# Nanobody variants against a DUF1318 domain-containing protein

The target was a DUF1318 domain-containing protein from Sphingomonadales, possibly a single domain of it: MIRFIKKSCFQSLSRTAFALGLTLATAAGAQGGDDILQSGLANGVIGEKIDGYMGFAKSPSSSIKASVDALNIKRRAAYTAEAAKRGVTVEEWAVAVGCKTLASRVQDGQFYALADGKWQKKSGPIALPSTCG

Starting nanobody, numbered sequentially along the chain: EVQLVESGGGLVQPGGSLRLSCAASGFTSGTIGMGWFRQAPGQEREFVAWILFILNKTYYSDSAKGRFTISRDNAKNTVYLQMNSLKPEDTGVYFCAKSSPKIGRGEISFSWGQGTQVTVSS

Predicted starting complex, target first:
Amino acid sequence: MIRFIKKSCFQSLSRTAFALGLTLATAAGAQGGDDILQSGLANGVIGEKIDGYMGFAKSPSSSIKASVDALNIKRRAAYTAEAAKRGVTVEEWAVAVGCKTLASRVQDGQFYALADGKWQKKSGPIALPSTCG
Amino acid sequence: EVQLVESGGGLVQPGGSLRLSCAASGFTSGTIGMGWFRQAPGQEREFVAWILFILNKTYYSDSAKGRFTISRDNAKNTVYLQMNSLKPEDTGVYFCAKSSPKIGRGEISFSWGQGTQVTVSS
């Protein structure tokens, strides 16, 4: 099965701090990472990519960037665990999830990107590549 | 269902080359990736090479890097494995595999070919 590490850096997890945008200044607000991500989605700053990760359609604030980076770290850990159980690469599993995300979770008005990296605004069903099924 | 048919195996001397082909027929379920695994007698099936279609990204085992090249023909449902600088350790049955999404389930299913024998012997 696919258990071999493709590149040594593949096993290296980013140790970059997630919490830089999570200063003590957020202690008084109802601002969690989820609220920040929802704002970024609503304002077209961030969006879902077919590779299974959140990306930046526009230059983000530091708090949006920190929240997206934290989300992507959590996603990669989850994708790594699922990929190992299925004997596939992390990227293959992430794309399978990305296909589902673009088919069901992206709302009209939100931005998304396919494999060409171009950001598009969802208006009706996304025209997914045939590889998504 | 999808049928995967491998071809191009055979007997070759060390240092030689072979080109394996895998044709997918049946139908058109989505394809996330396709690739090759091999199995020597008494051993587990091991990864050789993979191509992830959406991202056009290729993957190789450490033993295949630099010697094998996976490619695909988008106009035909076919992938190829060009194997150069073959060694006796490359001997085994080479299986083509294809991954597909399970519609509505967020899962991956695999289809396997019957295999083609590669023998590297002086």

All structures and binding outcomes described here were computational predictions, and none was measured.

Round 1. The nanobody substitution Ser99→Glu was predicted to destabilize the complex and was dropped. Ser99, in CDR3, had hydrogen-bonded to target Glu92, and the variant could not be placed reliably. A longer, negatively charged side chain probably repelled that glutamate.

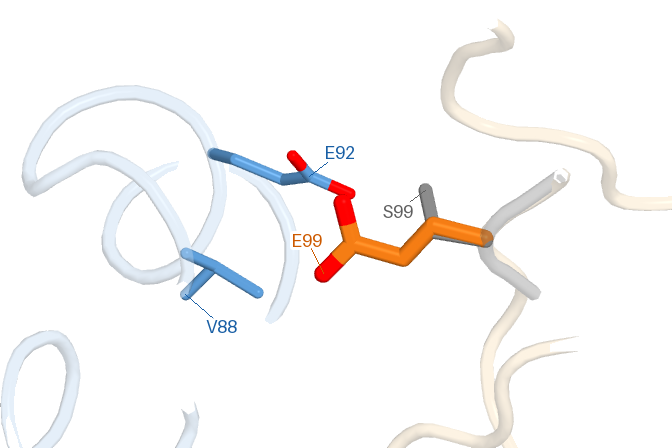
Ser99→Glu overlaid on the earlier pose near target Val88 and Glu92, with the old side chain gray, the new one orange and target residues blue. Dashes in these pictures mark polar contacts in a single prediction; the description keeps to bonds found in a majority of the models.

Round 2. Gly30→Leu + Leu52→Arg + Tyr59→Lys scored level with the starting design, which was retained. The nanobody sat differently, with CDR1 Leu30 against target Val95 and Ala96. In CDR2, Arg52 traded packing against target Glu91 and Glu92 for a salt bridge to the latter, while Lys59 lost the tyrosine's contacts with target Thr89 and Glu91. Gains and losses may have cancelled.

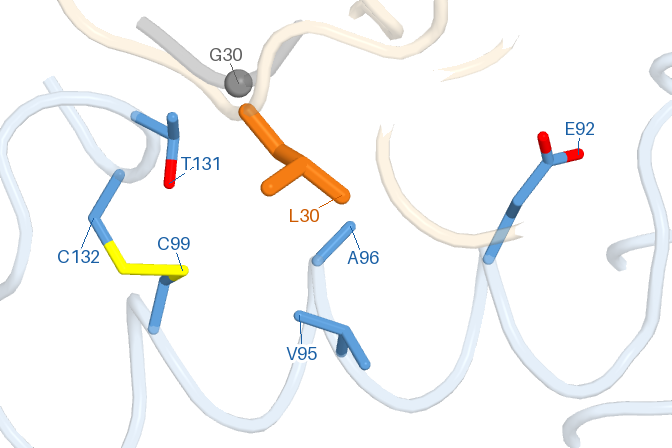
Gly30→Leu near target Val95 and Ala96, with the old binder overlaid on the new pose.

Round 3. With Gly106→Leu, the modelled interface improved, and the substitution was kept. The CDR3 glycine had only grazed target Trp93, whereas leucine lay against target Trp93, Val97 and Lys100. Covering this largely nonpolar helical surface probably supplied the gain. Binder Tyr59 also acquired a hydrogen bond to target Thr89.

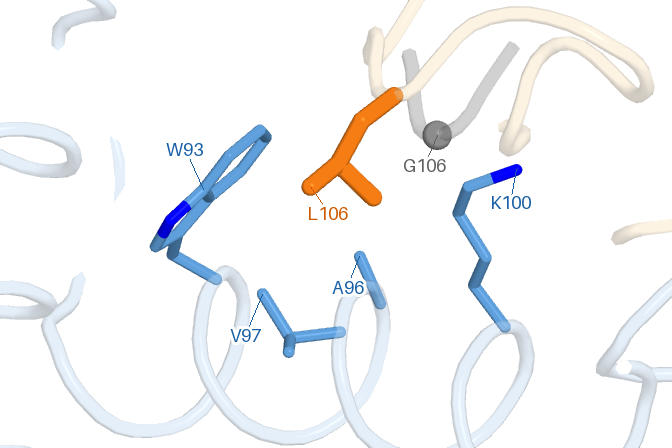
Gly106→Leu beside target Trp93, Ala96, Val97 and Lys100.

Round 4. Gly104→Asn gave a better predicted binder and was carried forward. This CDR3 position had made no consistent contact, and asparagine merely brushed target Lys100, so the contacts did not explain the improvement.

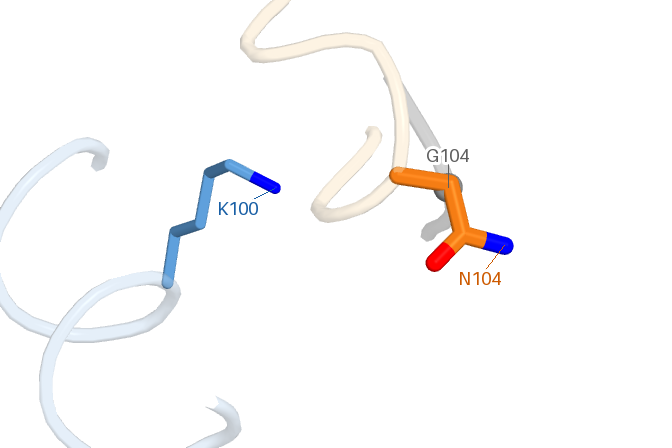
Gly104→Asn near target Lys100.

Round 5. Gly30→Lys + Gly33→His + Ser99→Thr scored far below the best design so far and was discarded. No dependable pose emerged. Binder Gly33 had lain close to target Glu92, the hydrogen-bond partner of binder Ser99, so crowding there was plausible, although no single substitution could be blamed.

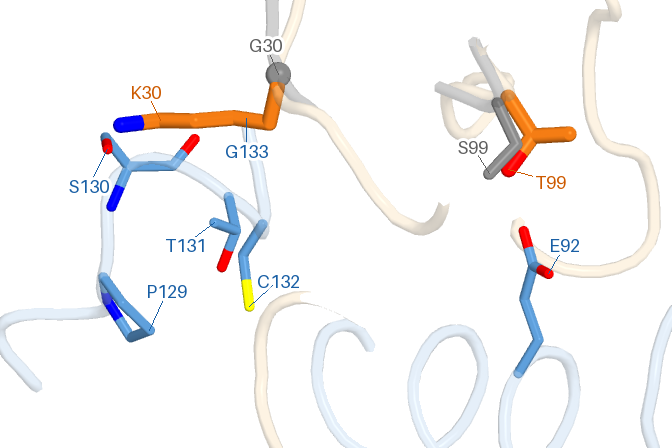
Gly30→Lys and Ser99→Thr overlaid on the earlier pose near target Glu92, Ser130, Thr131 and Gly133.

Round 6. Ile108→Val made a poorer predicted binder and was not kept. The CDR3 isoleucine had reached target Glu92, Trp93 and Ala96; valine, a carbon shorter, held only the tryptophan. The pose shifted and binder Lys57 lost its salt bridge to target Glu91, suggesting that the extra reach helped seat the nanobody.

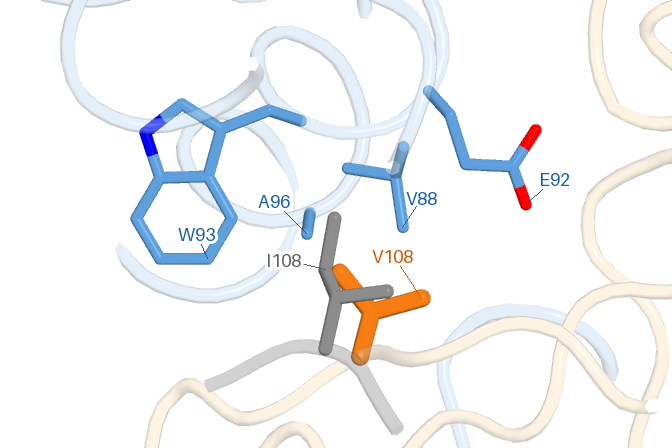
Ile108→Val among target Val88, Glu92, Trp93 and Ala96.

Round 7. Gly30→Leu + Thr31→Asn + Trp50→Tyr was predicted to destabilize the complex severely and was rejected. Binder Thr31 had shared a backbone hydrogen bond with target Thr131, while binder Trp50 had rested against target Phe10 and Glu92 and hydrogen-bonded to the latter. The variant's placement was too uncertain to show which change mattered.

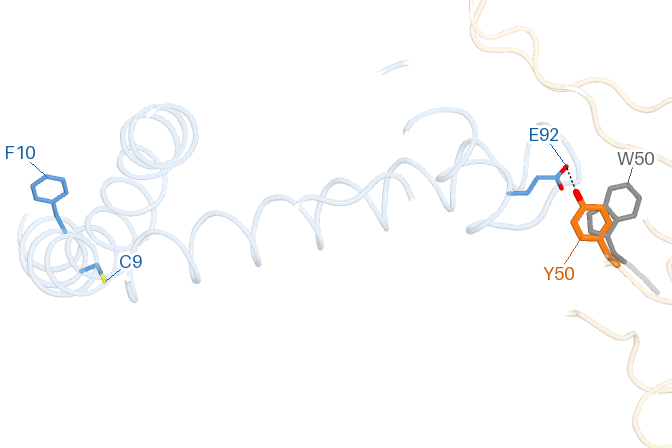
Trp50→Tyr near target Cys9, Phe10 and Glu92.

Round 8. With Gly33→Lys + Leu52→Trp + Ile54→Val, the modelled interface deteriorated sharply, and the set was dropped. No convincing pose remained. Added bulk at binder positions 33 and 52 may have crowded target Glu92, and shortening Ile54 may have loosened its fit against target Ile50, Val95 and Thr131.

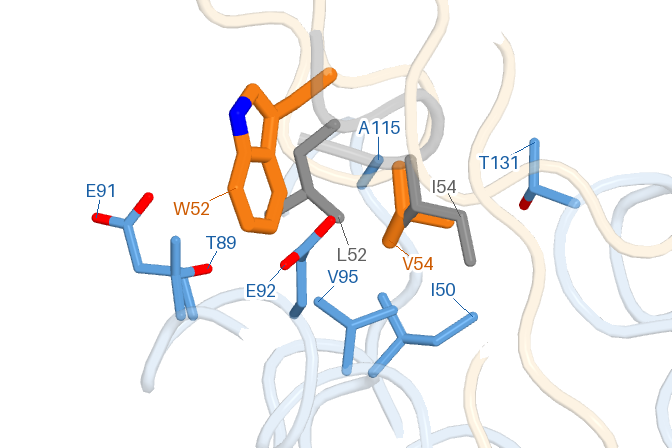
Ile54→Val and Leu52→Trp near target Ile50, Glu91, Glu92 and Val95.

Round 9. Leu52→Tyr alone scored far below the best design so far and was set aside. Leucine had fitted against target Glu91 and Glu92, and the variant had no trustworthy pose. A rigid aromatic ring was perhaps harder to accommodate than the flexible arginine of round 2.

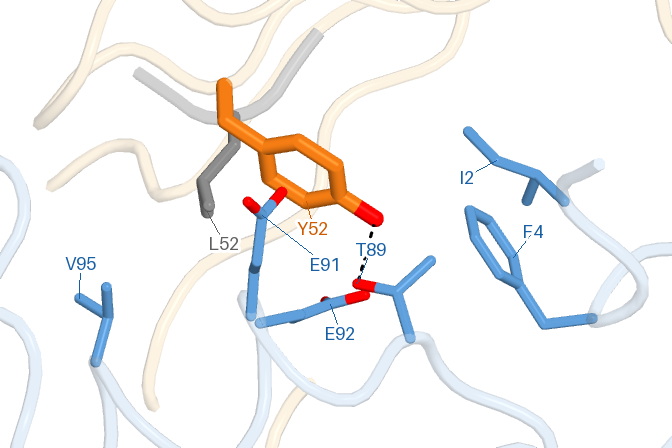
Leu52→Tyr beside target Thr89, Glu91, Glu92 and Val95.

Round 10. Gly33→Asn produced a much poorer predicted binder, so glycine stayed. That CDR1 residue had made only glancing contact with target Glu92, yet replacing it left the binding geometry unresolved. The position probably needed glycine's small size or backbone freedom, consistent with rounds 5 and 8.

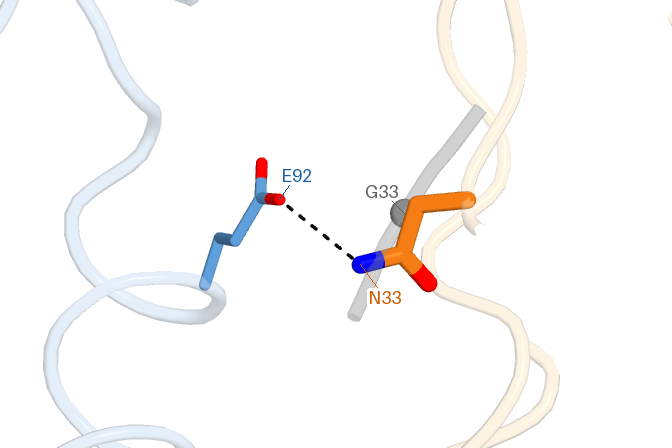
Gly33→Asn near target Glu92.

Round 11. Ser29→Pro left predicted binding essentially unchanged and was not adopted. The CDR1 serine had skimmed target Ser130 and Gly133, and proline made no lasting contact, so those interactions apparently contributed little.

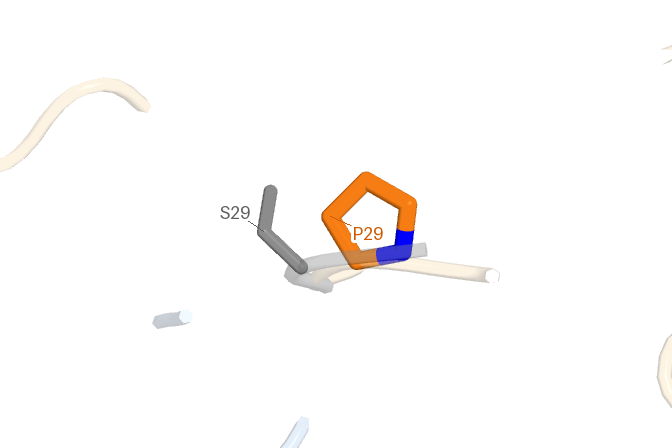
Ser29→Pro, with no target residue close enough to draw.

Round 12. Trp50→Phe was predicted to destabilize the complex greatly and was discarded. Phenylalanine still touched target Glu92 but lacked the indole NH that had hydrogen-bonded to it, and contact with target Phe10 disappeared. The nanobody shifted, and its Lys57 and Tyr59 lost their polar links to target Glu91. Both tryptophan's shape and its donor probably mattered.

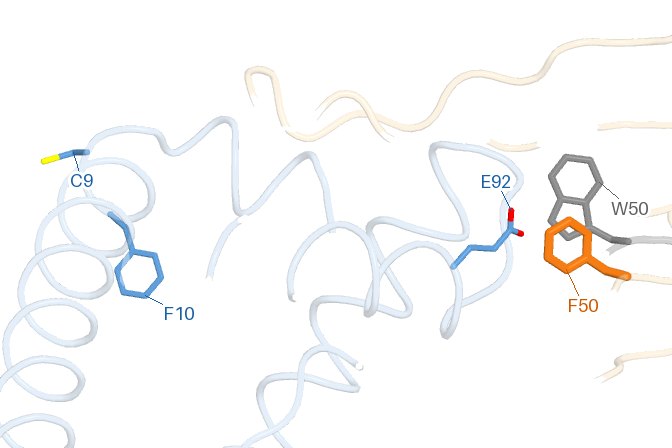
Trp50→Phe beside target Cys9, Phe10 and Glu92.

Round 13. Lys57→Asn scored about the same as the best design so far, and lysine was retained. The salt bridge to target Glu91 dwindled to a faint contact. Either it was worth little, or new packing elsewhere, such as binder Ile32 against target Val95, compensated.

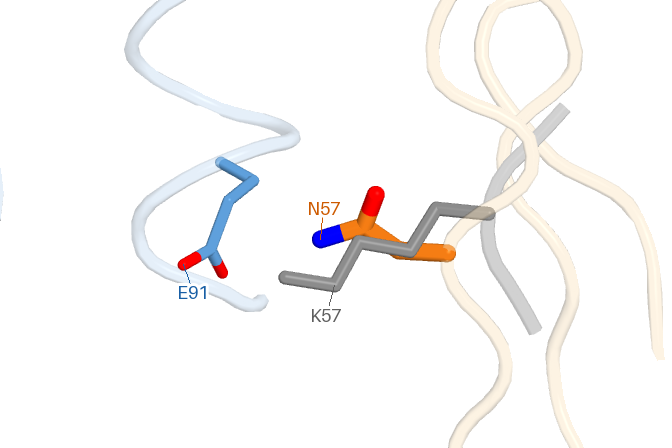
Lys57→Asn near target Glu91.

Round 14. Ile32→Asn + Leu52→Lys + Pro101→Ile gave a far poorer predicted binder and was dropped. The original residues had made close contacts: Ile32 with target Glu92 and Ala96, Leu52 with target Glu91 and Glu92, and Pro101 with target Cys132. Polar replacements at 32 and 52 may have spoiled that packing, but the variant yielded no reliable pose to check.

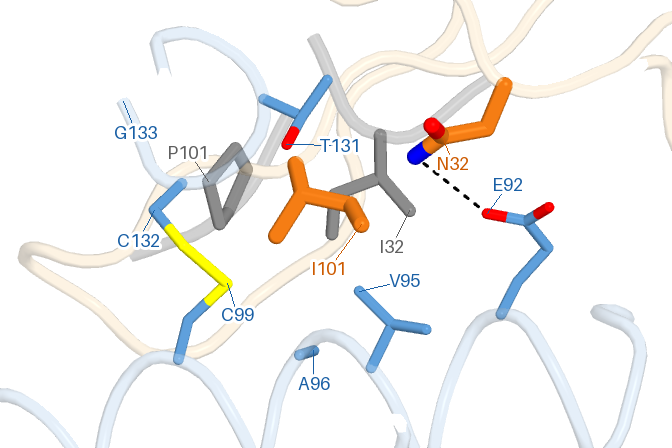
Pro101→Ile and Ile32→Asn near target Glu92, Ala96 and Cys132.

Round 15. With Pro101→Leu + Lys102→Asn + Ile103→Leu, the modelled interface improved greatly, and all three were kept. In CDR3, Leu101 preserved proline's contact with target Cys132 and added target Ala96 and Cys99. Binder Leu103 exchanged target Cys132 for Cys99 and stayed against target Lys100, to which the backbones of binder Leu103 and Asn104 now hydrogen-bonded. Binder position 102 made no persistent contact before or after. Fuller coverage of the helix probably helped, although the individual contributions were not separated.

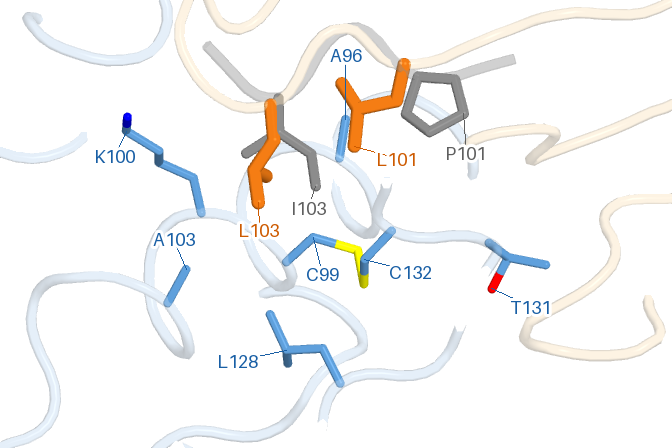
Ile103→Leu and Pro101→Leu beside target Ala96, Cys99, Lys100 and Cys132.

Round 16. Ile108→Val, now in the revised CDR3, scored below the best design so far and was rejected. Valine kept target Trp93 but no longer reached target Val88, and binder Tyr59 lost its hold on target Thr89. As in round 6, the shorter side chain seemed to underfill the site.

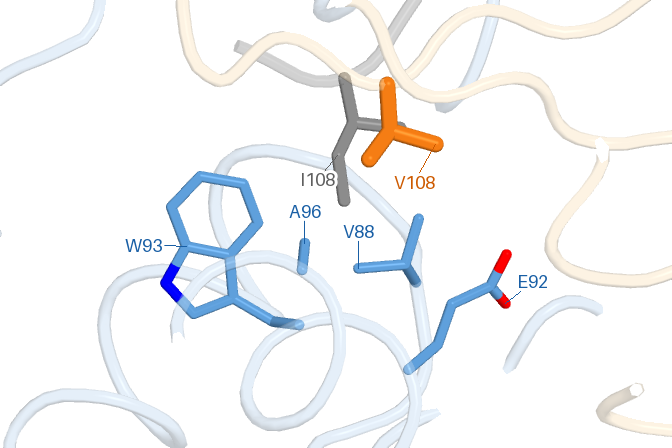
Ile108→Val near target Val88 and Trp93.

Round 17. Phe110→Tyr was predicted to destabilize the complex and was not kept. The CDR3 tyrosine stayed against target Val88, reached target Ile5 and hydrogen-bonded to target Glu92. However, binder Tyr59 lost its packing and hydrogen bond with target Thr89, so accommodating the hydroxyl may have cost more than it returned.

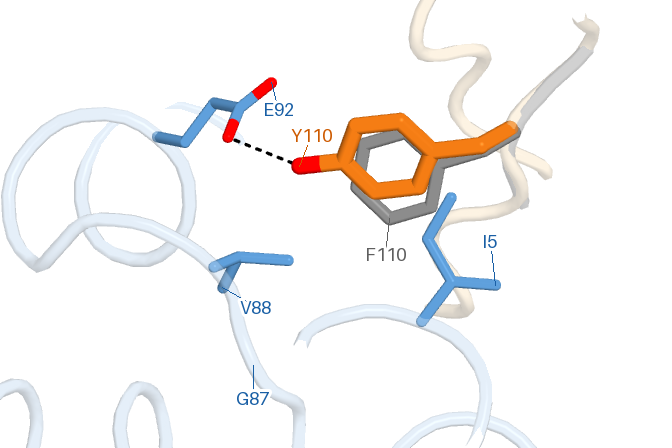
Phe110→Tyr near target Ile5, Val88 and Glu92, with the old binder overlaid on the new pose.

Round 18. With Gly30→Leu alone, the modelled interface deteriorated, and glycine was retained. Leucine leaned on target Gly133, but the backbone hydrogen bond between binder Gly30 and target Ser130 was lost. Glycine probably let the two chains approach more closely in this pose.

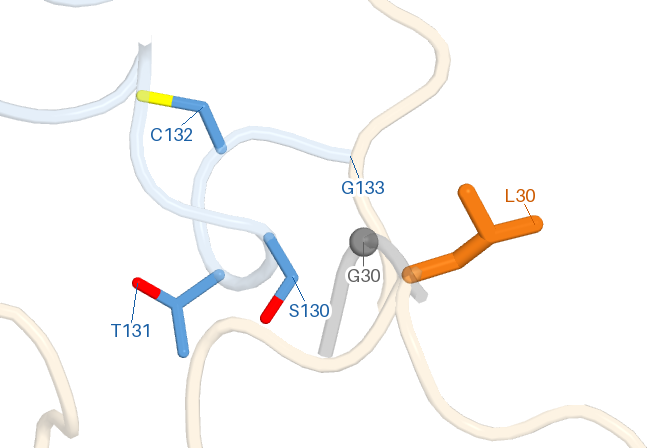
Gly30→Leu beside target Ser130, Thr131, Cys132 and Gly133.

The best design overall carried Pro101→Leu + Lys102→Asn + Ile103→Leu + Gly104→Asn + Gly106→Leu and was a far better predicted binder than the start, with a confidently modelled interface: EVQLVESGGGLVQPGGSLRLSCAASGFTSGTIGMGWFRQAPGQEREFVAWILFILNKTYYSDSAKGRFTISRDNAKNTVYLQMNSLKPEDTGVYFCAKSSLNLNRLEISFSWGQGTQVTVSS

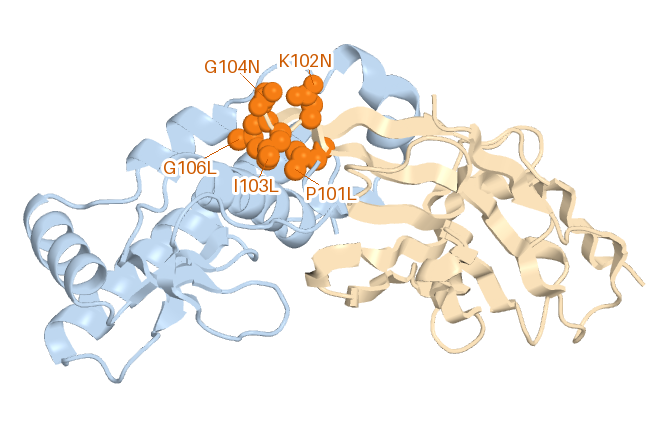
The final complex, with the target pale blue, the binder pale orange and side chains that differ from the start as orange spheres.

Against this target, the predictions favored aliphatic CDR3 side chains along the helix bearing target Trp93, Ala96, Val97, Cys99 and Lys100. Binder Leu106 helped on its own, Leu101 and Leu103 belonged to a strongly favorable set, and Ile108 outperformed valine in both backgrounds. Binder Asn104 also helped, for no evident reason.

Around target Glu92, the predictions favored keeping binder Trp50 and Ser99 as hydrogen-bond donors, Leu52 for packing and Gly33 for its apparent economy of space. Binder Gly30 suited backbone pairing with the target's C-terminal loop, and binder Phe110 suited target Val88. In CDR2, Ile54 and Leu55 covered target Val95 and Tyr59 bonded to target Thr89 and Glu91, though none was varied alone; the salt bridge from binder Lys57 appeared dispensable. The binder changes to avoid were a side chain at 33, a smaller ring at 50, an aromatic at 52, a negative charge at 99, a shorter side chain at 108 and an added hydroxyl at 110.